The target was a putative helix-turn-helix protein of the YlxM / p13-like group from Selenomonas, possibly a single domain of it. Its site was a largely helical surface with adjoining loops, and the binder was an antibody Fv.

Target sequence: MNQKSKDARSQLKRATRREFERLVYEAMLTPMQEHIIRLHIVKDVSVPIIAMRMALSETTVRNNLAAIYDKVAKI

Starting Fv: VH: EVQLVESGGGLVQPGGSLRLSCAASGFSSDDPVSHWVRQAPGQGLEWVAYIDTDNGFTSYADSVKGRFTISADTSKNTAYLQMNSLRAEDTAVYYCARIEYTNDPKDPRSGLAYWGQGTLVTVSS VL: DIQMTQSPSSLSASVGDRVTITCRASQSTDSRLAWYQQKPGKAPKLLIYSDSNLQSGVPSRFSGSRSGTDFTLTISSLQPEDFATYYCQQQGSYPPSLTFGQGTKVEIK

This is the structural model for those sequences.
Amino acid sequence: MNQKSKDARSQLKRATRREFERLVYEAMLTPMQEHIIRLHIVKDVSVPIIAMRMALSETTVRNNLAAIYDKVAKI
Amino acid sequence: EVQLVESGGGLVQPGGSLRLSCAASGFSSDDPVSHWVRQAPGQGLEWVAYIDTDNGFTSYADSVKGRFTISADTSKNTAYLQMNSLRAEDTAVYYCARIEYTNDPKDPRSGLAYWGQGTLVTVSS
Amino acid sequence: DIQMTQSPSSLSASVGDRVTITCRASQSTDSRLAWYQQKPGKAPKLLIYSDSNLQSGVPSRFSGSRSGTDFTLTISSLQPEDFATYYCQQQGSYPPSLTFGQGTKVEIK
């Protein structure tokens, strides 16, 4: 994971509830991406478990996390 | 001890409504996923609906979309199935079921490990 | 959507027989197929999850395997308590859904 994505992930993890909701809103995530990031960041669910719960492949989950972090980094 | 108990079944006329409940006990507070599965008399299993209470995400079988609503009250550890515009083909035993929760990335549990006893819904003129 | 075709619909067998039941998925899937046992008047019981993992408390005579889109439940030596109906179940594509096979009734020969 590159430094911009690590910074975005850290920003999301450190966010207050209000700041997290602002970041998610401003990043213009798809509905699927919102579900993924809430499970991963807010609920601390691992990628394989997210994939199972959302009926996605692990590759799809990882690719969407990368896309989420790229979107957050551009705010 | 993990336990699921369905209630709210009964006899109803076509076009009527029923609300089923699934009370859970013995689960971790971190087990957010509930399913409803039904079985018509003498028939196989049919998935009906799913809720993930961590984010409120819901999903429905095509046969019930627009008529059934799944919901949950996490403070009561209870899931619900509101069934409207009932039809004769909705006659079935309705089970609630849950996965075994784990956050072990090497062992995602995908099967419905826990089931209630079922509640009978009969839709008949 | 993924469809599951389960075969046979019924079979007759004797205690001690090796029994195999097959499910075929209409398209390639992740490793999330489950097998259930159901006795009359009872809820289903999970036997196998994730194609081949034995659920806790299930006897080791039960096993699951996968070859492509074909999934097999095997009972290596049938016991009197194994006469029941068996279902496979696969997870559909996002958004989440489940699909059950039609069932296989295992009867006393």
């Amino acid at each position: 994971m590159n430094q911009k994505s690590k910074d975005a992930r850290s920003q999301l993890k450190r966010a207050t509830r209000r700041e997290f909701e602002r970041l998610v809103y401003e990043a213009m995530l798809t509905p699927m991406q919102e579900h993924i990031i809430r499970l991963h960041i807010v609920k601390d669910v691992s990628v394989p478990i997210i994939a199972m719960r959302m009926a996605l492949s692990e590759t799809t989950v990882r690719n969407n996390l990368a896309a989420i972090y790229d979107k957050v980094a551009k705010i | 001890e993990v336990q699921l108990v369905e209630s709210g079944g009964g006899l109803v006329q076509p076009g009527g409504s029923l609300r089923l409940s699934c009370a859970a006990s013995g689960f971790s507070s971190d087990d957010p996923v509930s399913h409803w599965v039904r079985q018509a008399p003498g028939q196989g299993l049919e998935w009906v609906a799913y809720i993930d209470t961590d984010n409120g995400f819901t999903s429905y079988a095509d046969s019930v979309k627009g008529r059934f609503t799944i919901s949950a009250d996490t403070s009561k550890n209870t899931a619900y199935l509101q069934m409207n515009s009932l039809r004769a083909e909705d006659t079935a035993v309705y089970y609630c079921a849950r996965i075994e929760y784990t956050n072990d990335p090497k062992d995602p549990r995908s099967g419905l490990a826990y089931w209630g006893q079922g509640t009978l819904v009969t839709v008949s003129s | 959507d993924i469809q599951m075709t389960q075969s046979p619909s019924s079979l007759s067998a004797s205690v001690g027989d090796r029994v195999t039941i097959t499910c075929r998925a209409s398209q390639s899937t992740d490793s999330r197929l489950a097998w259930y046992q159901q006795k009359p008047g009872k809820a289903p019981k999970l036997l196998i999850y994730s194609d081949s993992n034995l659920q806790s408390g299930v006897p080791s005579r039960f096993s699951g395997s996968r070859s492509g889109t074909d999934f097999t439940l095997t009972i290596s030596s049938l016991q009197p308590e194994d006469f029941a109906t068996y279902y496979c179940q696969q997870q559909g594509s996002y958004p989440p859904s489940l699909t059950f096979g039609q069932g296989t009734k295992v009867e006393i020969k």

Numbering runs sequentially along each chain; antibody residues carry the prefix VH or VL, and unprefixed residues are the target's. All structures and changes in binding were predicted by computation, and none was checked by experiment. Each mutant was made from, and compared with, the best design up to that point, called the parent sequence.

With VL Q91Y, in CDR-L3, the predicted association seemed to hold. Glutamine had hydrogen-bonded to the Met52 backbone and rested against Ala55; tyrosine lay against Ala55 and Leu56 in a shifted pose. New packing may have offset the lost bond, and the substitution was not retained.

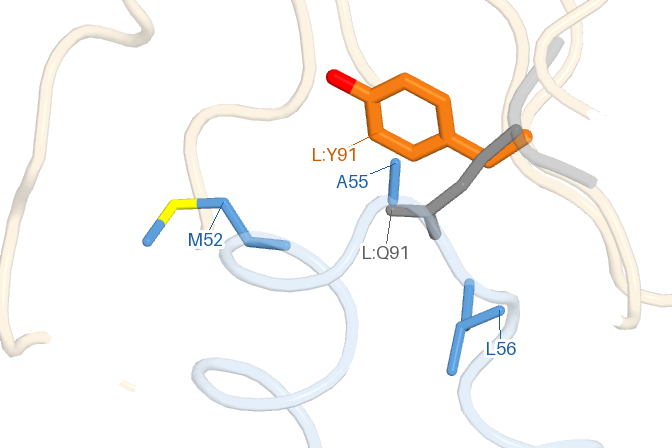
VL Q91Y with target Met52, Ala55 and Leu56, the old binder laid onto the new pose (old side chain gray, new orange, target blue). Each close-up shows one of several predicted models, with close polar atoms joined by dashes; the description keeps to bonds found in a majority of the models.

The VH D52G/P108N mutant was predicted to be a far worse binder than the parent sequence. The CDR-H2 aspartate had formed a salt bridge with Arg53, and the CDR-H3 proline had covered Pro48, Ile49 and Met52. The mutant could not be placed reliably on the target. Loss of either the charge pair or the nonpolar packing could have been responsible.

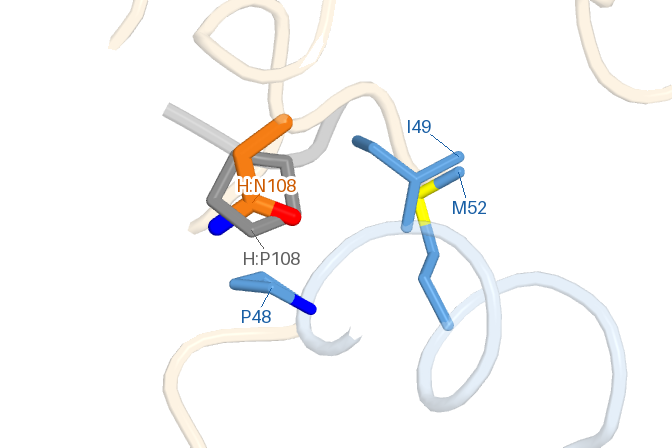
VH P108N with target Pro48, Ile49 and Met52.

For VH D104W, in CDR-H3, the computed effect was unfavorable. Tryptophan, like aspartate, only grazed Ile49, while VH Pro105, VH Pro108 and VH Ser110 lost their packing against Pro48, Ile49 and Met52, respectively. The substitution probably disturbed the surrounding loop.

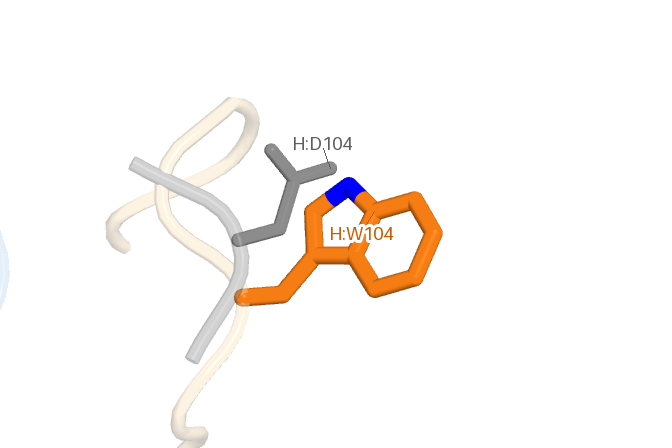
VH D104W, with no target residue near enough to draw.

Consider VH D54Y, in CDR-H2, which tended to leave predicted binding alone. Aspartate had formed salt bridges with Lys43 and Arg53, whereas tyrosine lay along Arg38, Leu39 and Lys43. VH Asp30 took over the pairing with Lys43, perhaps helping to balance the exchange. The parent sequence stood.

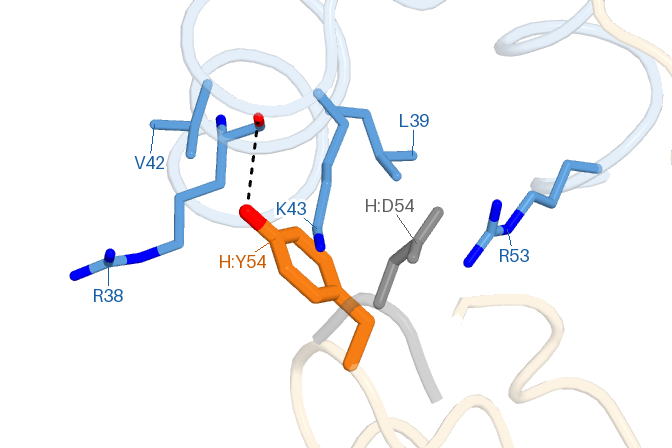
VH D54Y with target Arg38, Leu39, Lys43 and Arg53.

The VH N103D mutant was expected to bind about as well as the parent sequence. The CDR-H3 asparagine had hydrogen-bonded to Ser46 and the backbones of Asp44 and Ser46, but aspartate, which lacks the amide donor, found no lasting contact. Those bonds apparently contributed little, or a new one between VH Asn55 and His35 compensated. Asparagine was kept.

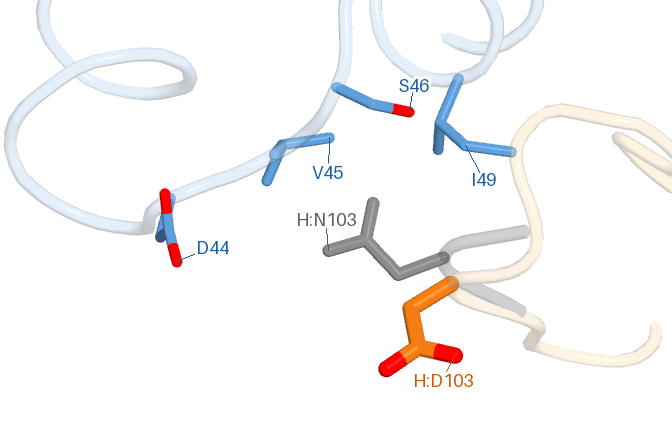
VH N103D with target Asp44, Val45, Ser46 and Ile49.

Modelled in complex with the target, VL S93D/S97T was seemingly a stronger binder, and it became the parent sequence. In CDR-L3, VL Ser93 had only brushed Ala55; aspartate hydrogen-bonded to Thr60 and to the side chain and backbone of Ser57. VL Thr97 just reached Ala55, where serine had made no stable contact. The pose shifted, and VH Tyr50 moved its backbone hydrogen bond from Arg53 to Met54. A carboxylate suits such a cluster of hydroxyl and amide donors, although neither substitution was tested alone.

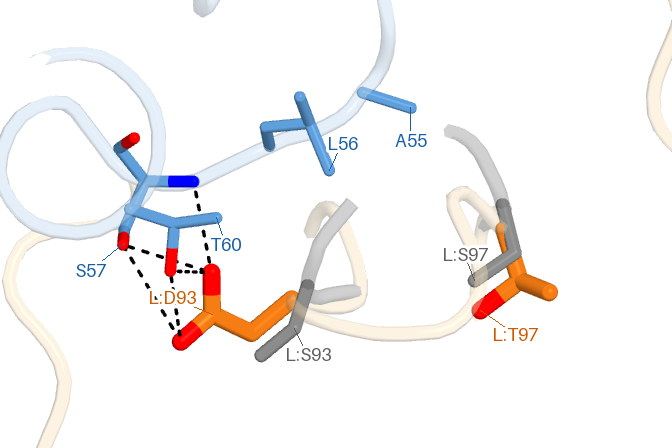
VL S93D/S97T with target Ala55, Leu56, Ser57 and Thr60, the old binder laid onto the new pose.

With VH D104F, the modelled association deteriorated sharply. Phenylalanine skimmed Ile49 as aspartate had. Although VH Asn103 gained hydrogen bonds, VH Pro32 parted from Arg53 and VH Tyr50 from Met54. Both aromatic replacements thus disrupted contacts elsewhere, suggesting that this aspartate supported the loop's conformation.

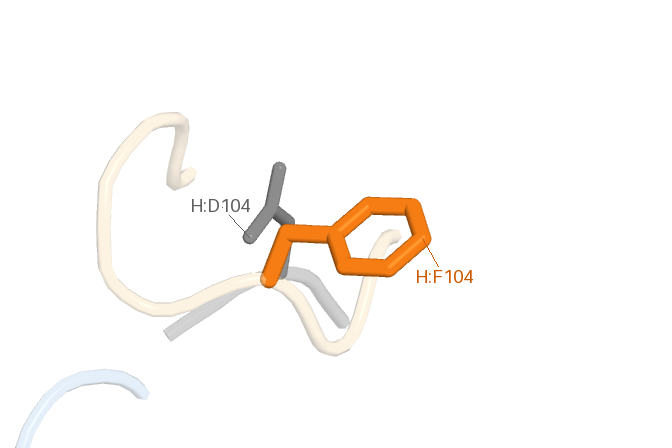
VH D104F, with no target residue within drawing range.

VH N55F was computed to be about as good a binder as the parent sequence and was not adopted. The CDR-H2 asparagine had hydrogen-bonded to His35; phenylalanine spread across His35, Arg38, Leu39, Val42 and Lys43. The broader packing may merely have repaid the loss of that bond and of backbone bonds made by VL Asp30 and VL Gln91.

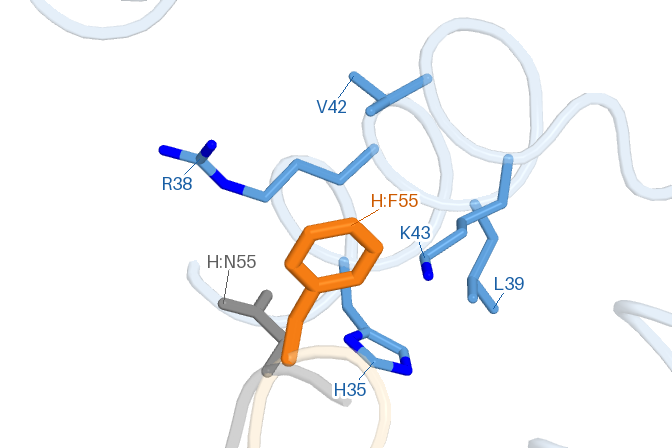
VH N55F with target His35, Arg38, Leu39, Val42 and Lys43.

For VH I99Y, in CDR-H3, the prediction was essentially no effect. Tyrosine preserved isoleucine's contact with Met52 and added a hydrogen bond to its backbone. However, VL Asp30 came close to the similarly charged Glu58, possibly cancelling any benefit. Isoleucine stayed.

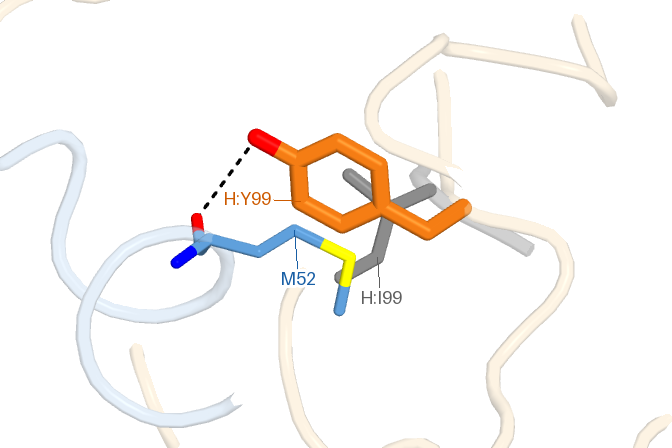
VH I99Y with target Met52.

Consider VH P108L, which tended to improve predicted binding and was carried forward. Proline had lain against Pro48 and Met52; leucine met Pro48 and Ile49, while VH Ser110 replaced VH Ile99 against Met52. A longer, branched hydrocarbon plausibly fitted this nonpolar helical face better.

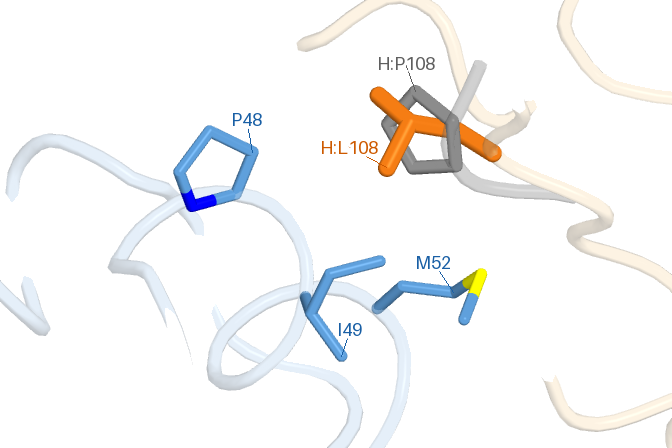
VH P108L with target Pro48, Ile49 and Met52.

The VH S110P mutant was expected to bind more tightly than the parent sequence, which it replaced. Both serine and proline sat against Met52, and VH Asn55 gained contact with Arg38. The proline ring may have given methionine a less polar partner while stiffening CDR-H3 in a suitable shape.

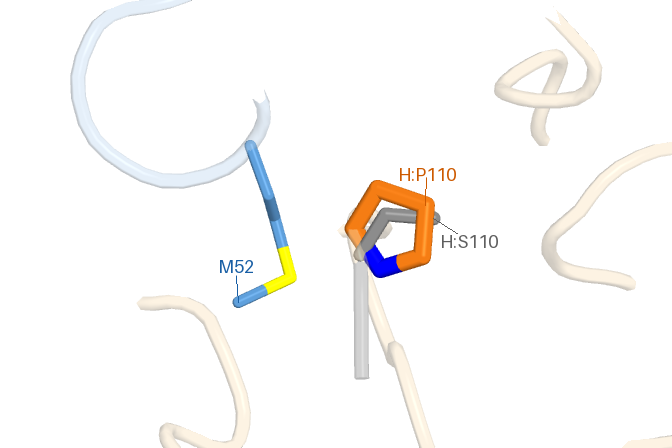
VH S110P with target Met52.

Modelled with the target, VL Q91H was seemingly no different as a binder and was set aside. Glutamine by now rested only on Ala55, and histidine added Met52. As with tyrosine earlier, extra ring contact here brought no evident advantage.

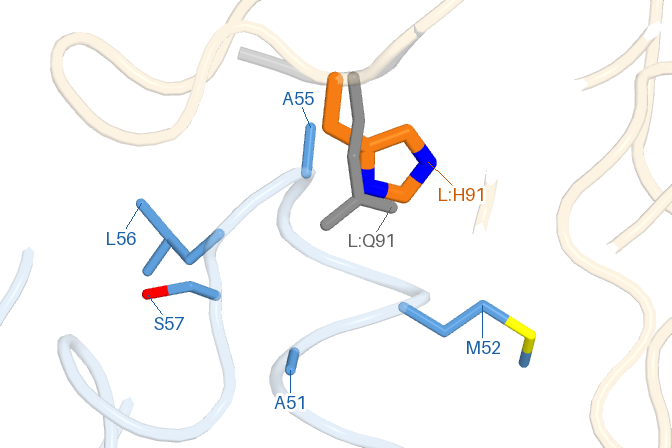
VL Q91H with target Ala51, Met52, Ala55 and Leu56.

With VH N103R, the computed association seemed to hold, and the parent sequence was unchanged. Asparagine now only skirted Val45 and Ile49, and arginine scarcely reached Ile49. Tolerance of either charge suggested a peripheral position.

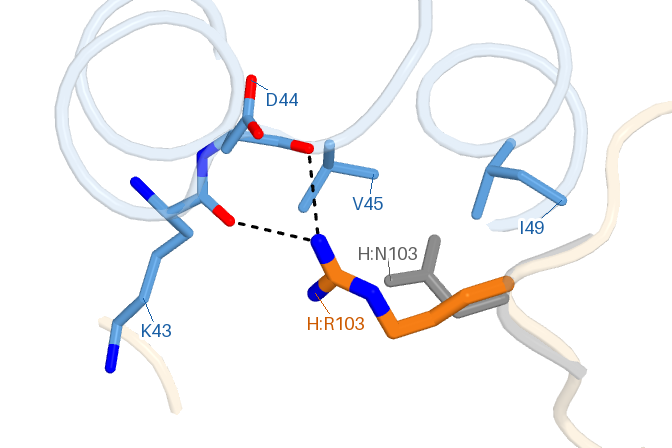
VH N103R with target Lys43, Asp44, Val45 and Ile49.

VH Y101F was predicted to be a worse binder than the parent sequence. The CDR-H3 tyrosine had packed against Ile49, Met52 and Arg53 and hydrogen-bonded to Arg53; phenylalanine retained only Ile49. Since these side chains differ by just a hydroxyl, its bond probably held the ring against the helix.

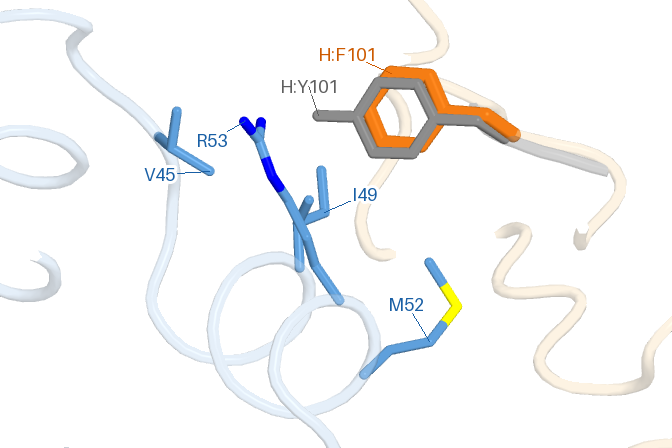
VH Y101F with target Val45, Ile49, Met52 and Arg53.

For VL Y94G, the modelled effect was unfavorable. Tyrosine had leaned on Met32, which glycine hardly touched. VL Pro96 moved onto Met32 and Met54, but VL Asp93 and VH Tyr50 lost their bonds to the target backbone. Removing the ring and loosening CDR-L3 may both have mattered.

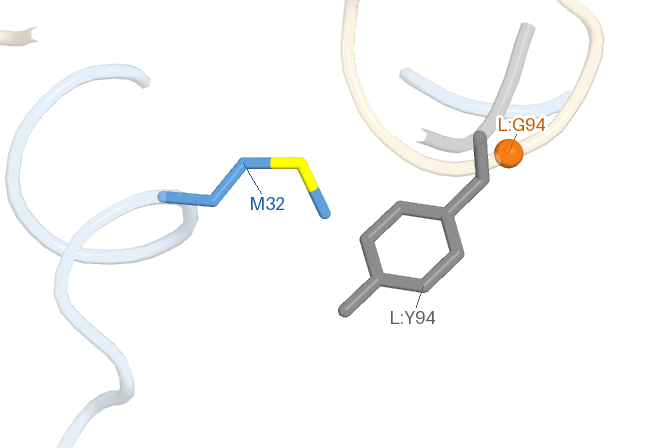
VL Y94G with target Met32.

Consider VL P96L, which greatly worsened predicted binding. Leucine contacted Leu56 just as proline had, so local packing did not explain the result. Elsewhere, VH Tyr50 switched its backbone bond from Met54 back to Arg53, and VL Arg32 left Met52. Proline may have maintained a CDR-L3 shape on which the wider interface depended.

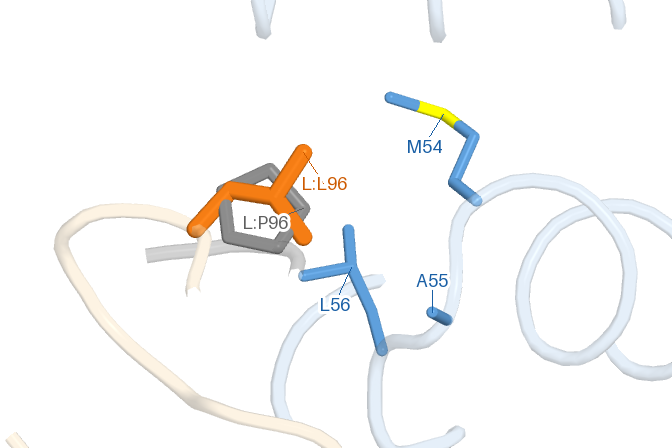
VL P96L with target Met54, Ala55 and Leu56.

The VL R32P mutant was expected to bind far less tightly than the parent sequence. The CDR-L1 arginine had stretched over Ala51 and Met52, whereas proline made no persistent contact, and VL Asp30 lost its hold on Ser57 and the Glu58 backbone. Proline presumably lacked the reach and may also have distorted the loop.

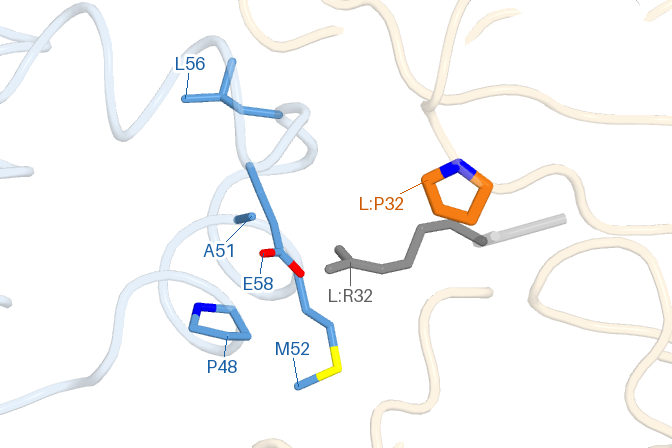
VL R32P with target Pro48, Ala51, Met52, Leu56 and Glu58.

The best design combined VH P108L/S110P with VL S93D/S97T. It was predicted to bind far better than the starting Fv, through a confidently modelled interface.

Final Fv: VH: EVQLVESGGGLVQPGGSLRLSCAASGFSSDDPVSHWVRQAPGQGLEWVAYIDTDNGFTSYADSVKGRFTISADTSKNTAYLQMNSLRAEDTAVYYCARIEYTNDPKDLRPGLAYWGQGTLVTVSS VL: DIQMTQSPSSLSASVGDRVTITCRASQSTDSRLAWYQQKPGKAPKLLIYSDSNLQSGVPSRFSGSRSGTDFTLTISSLQPEDFATYYCQQQGDYPPTLTFGQGTKVEIK

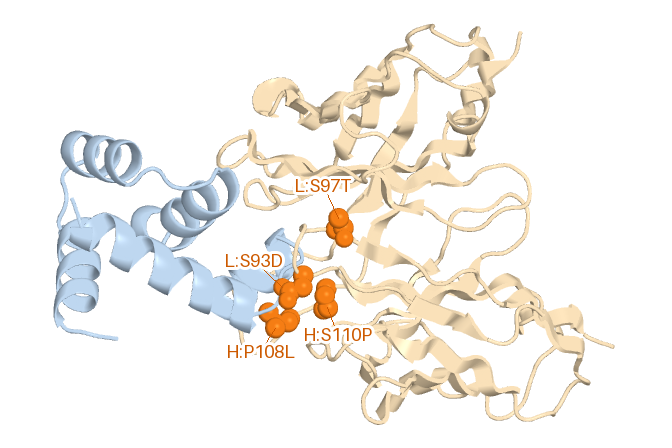
The whole final complex, with the target pale blue, the binder pale orange and side chains differing from the start as orange spheres.

Overall, the predictions favored nonpolar cover for Pro48, Ile49 and Met52, supplied by VH Leu108 and VH Pro110, with the long side chain of VL Arg32 lying over Ala51 and Met52. Polar partners flanked this patch. VH Tyr101 needed its hydroxyl for Arg53, which also paired with VH Asp52, while the carboxylate of VL Asp93, introduced together with VL Thr97, engaged Ser57 and Thr60. CDR-L3 fared best with the ring of VL Tyr94 on Met32 and the rigid VL Pro96 beside Leu56.

The predictions argued against aromatic replacements for VH Asp104, the combined VH D52G/P108N substitution, and glycine or proline in place of the large VL side chains that packed on the target. Additional rings at VH positions 54, 55 and 99 or VL position 91 were tolerated, but their new contacts brought no computed gain.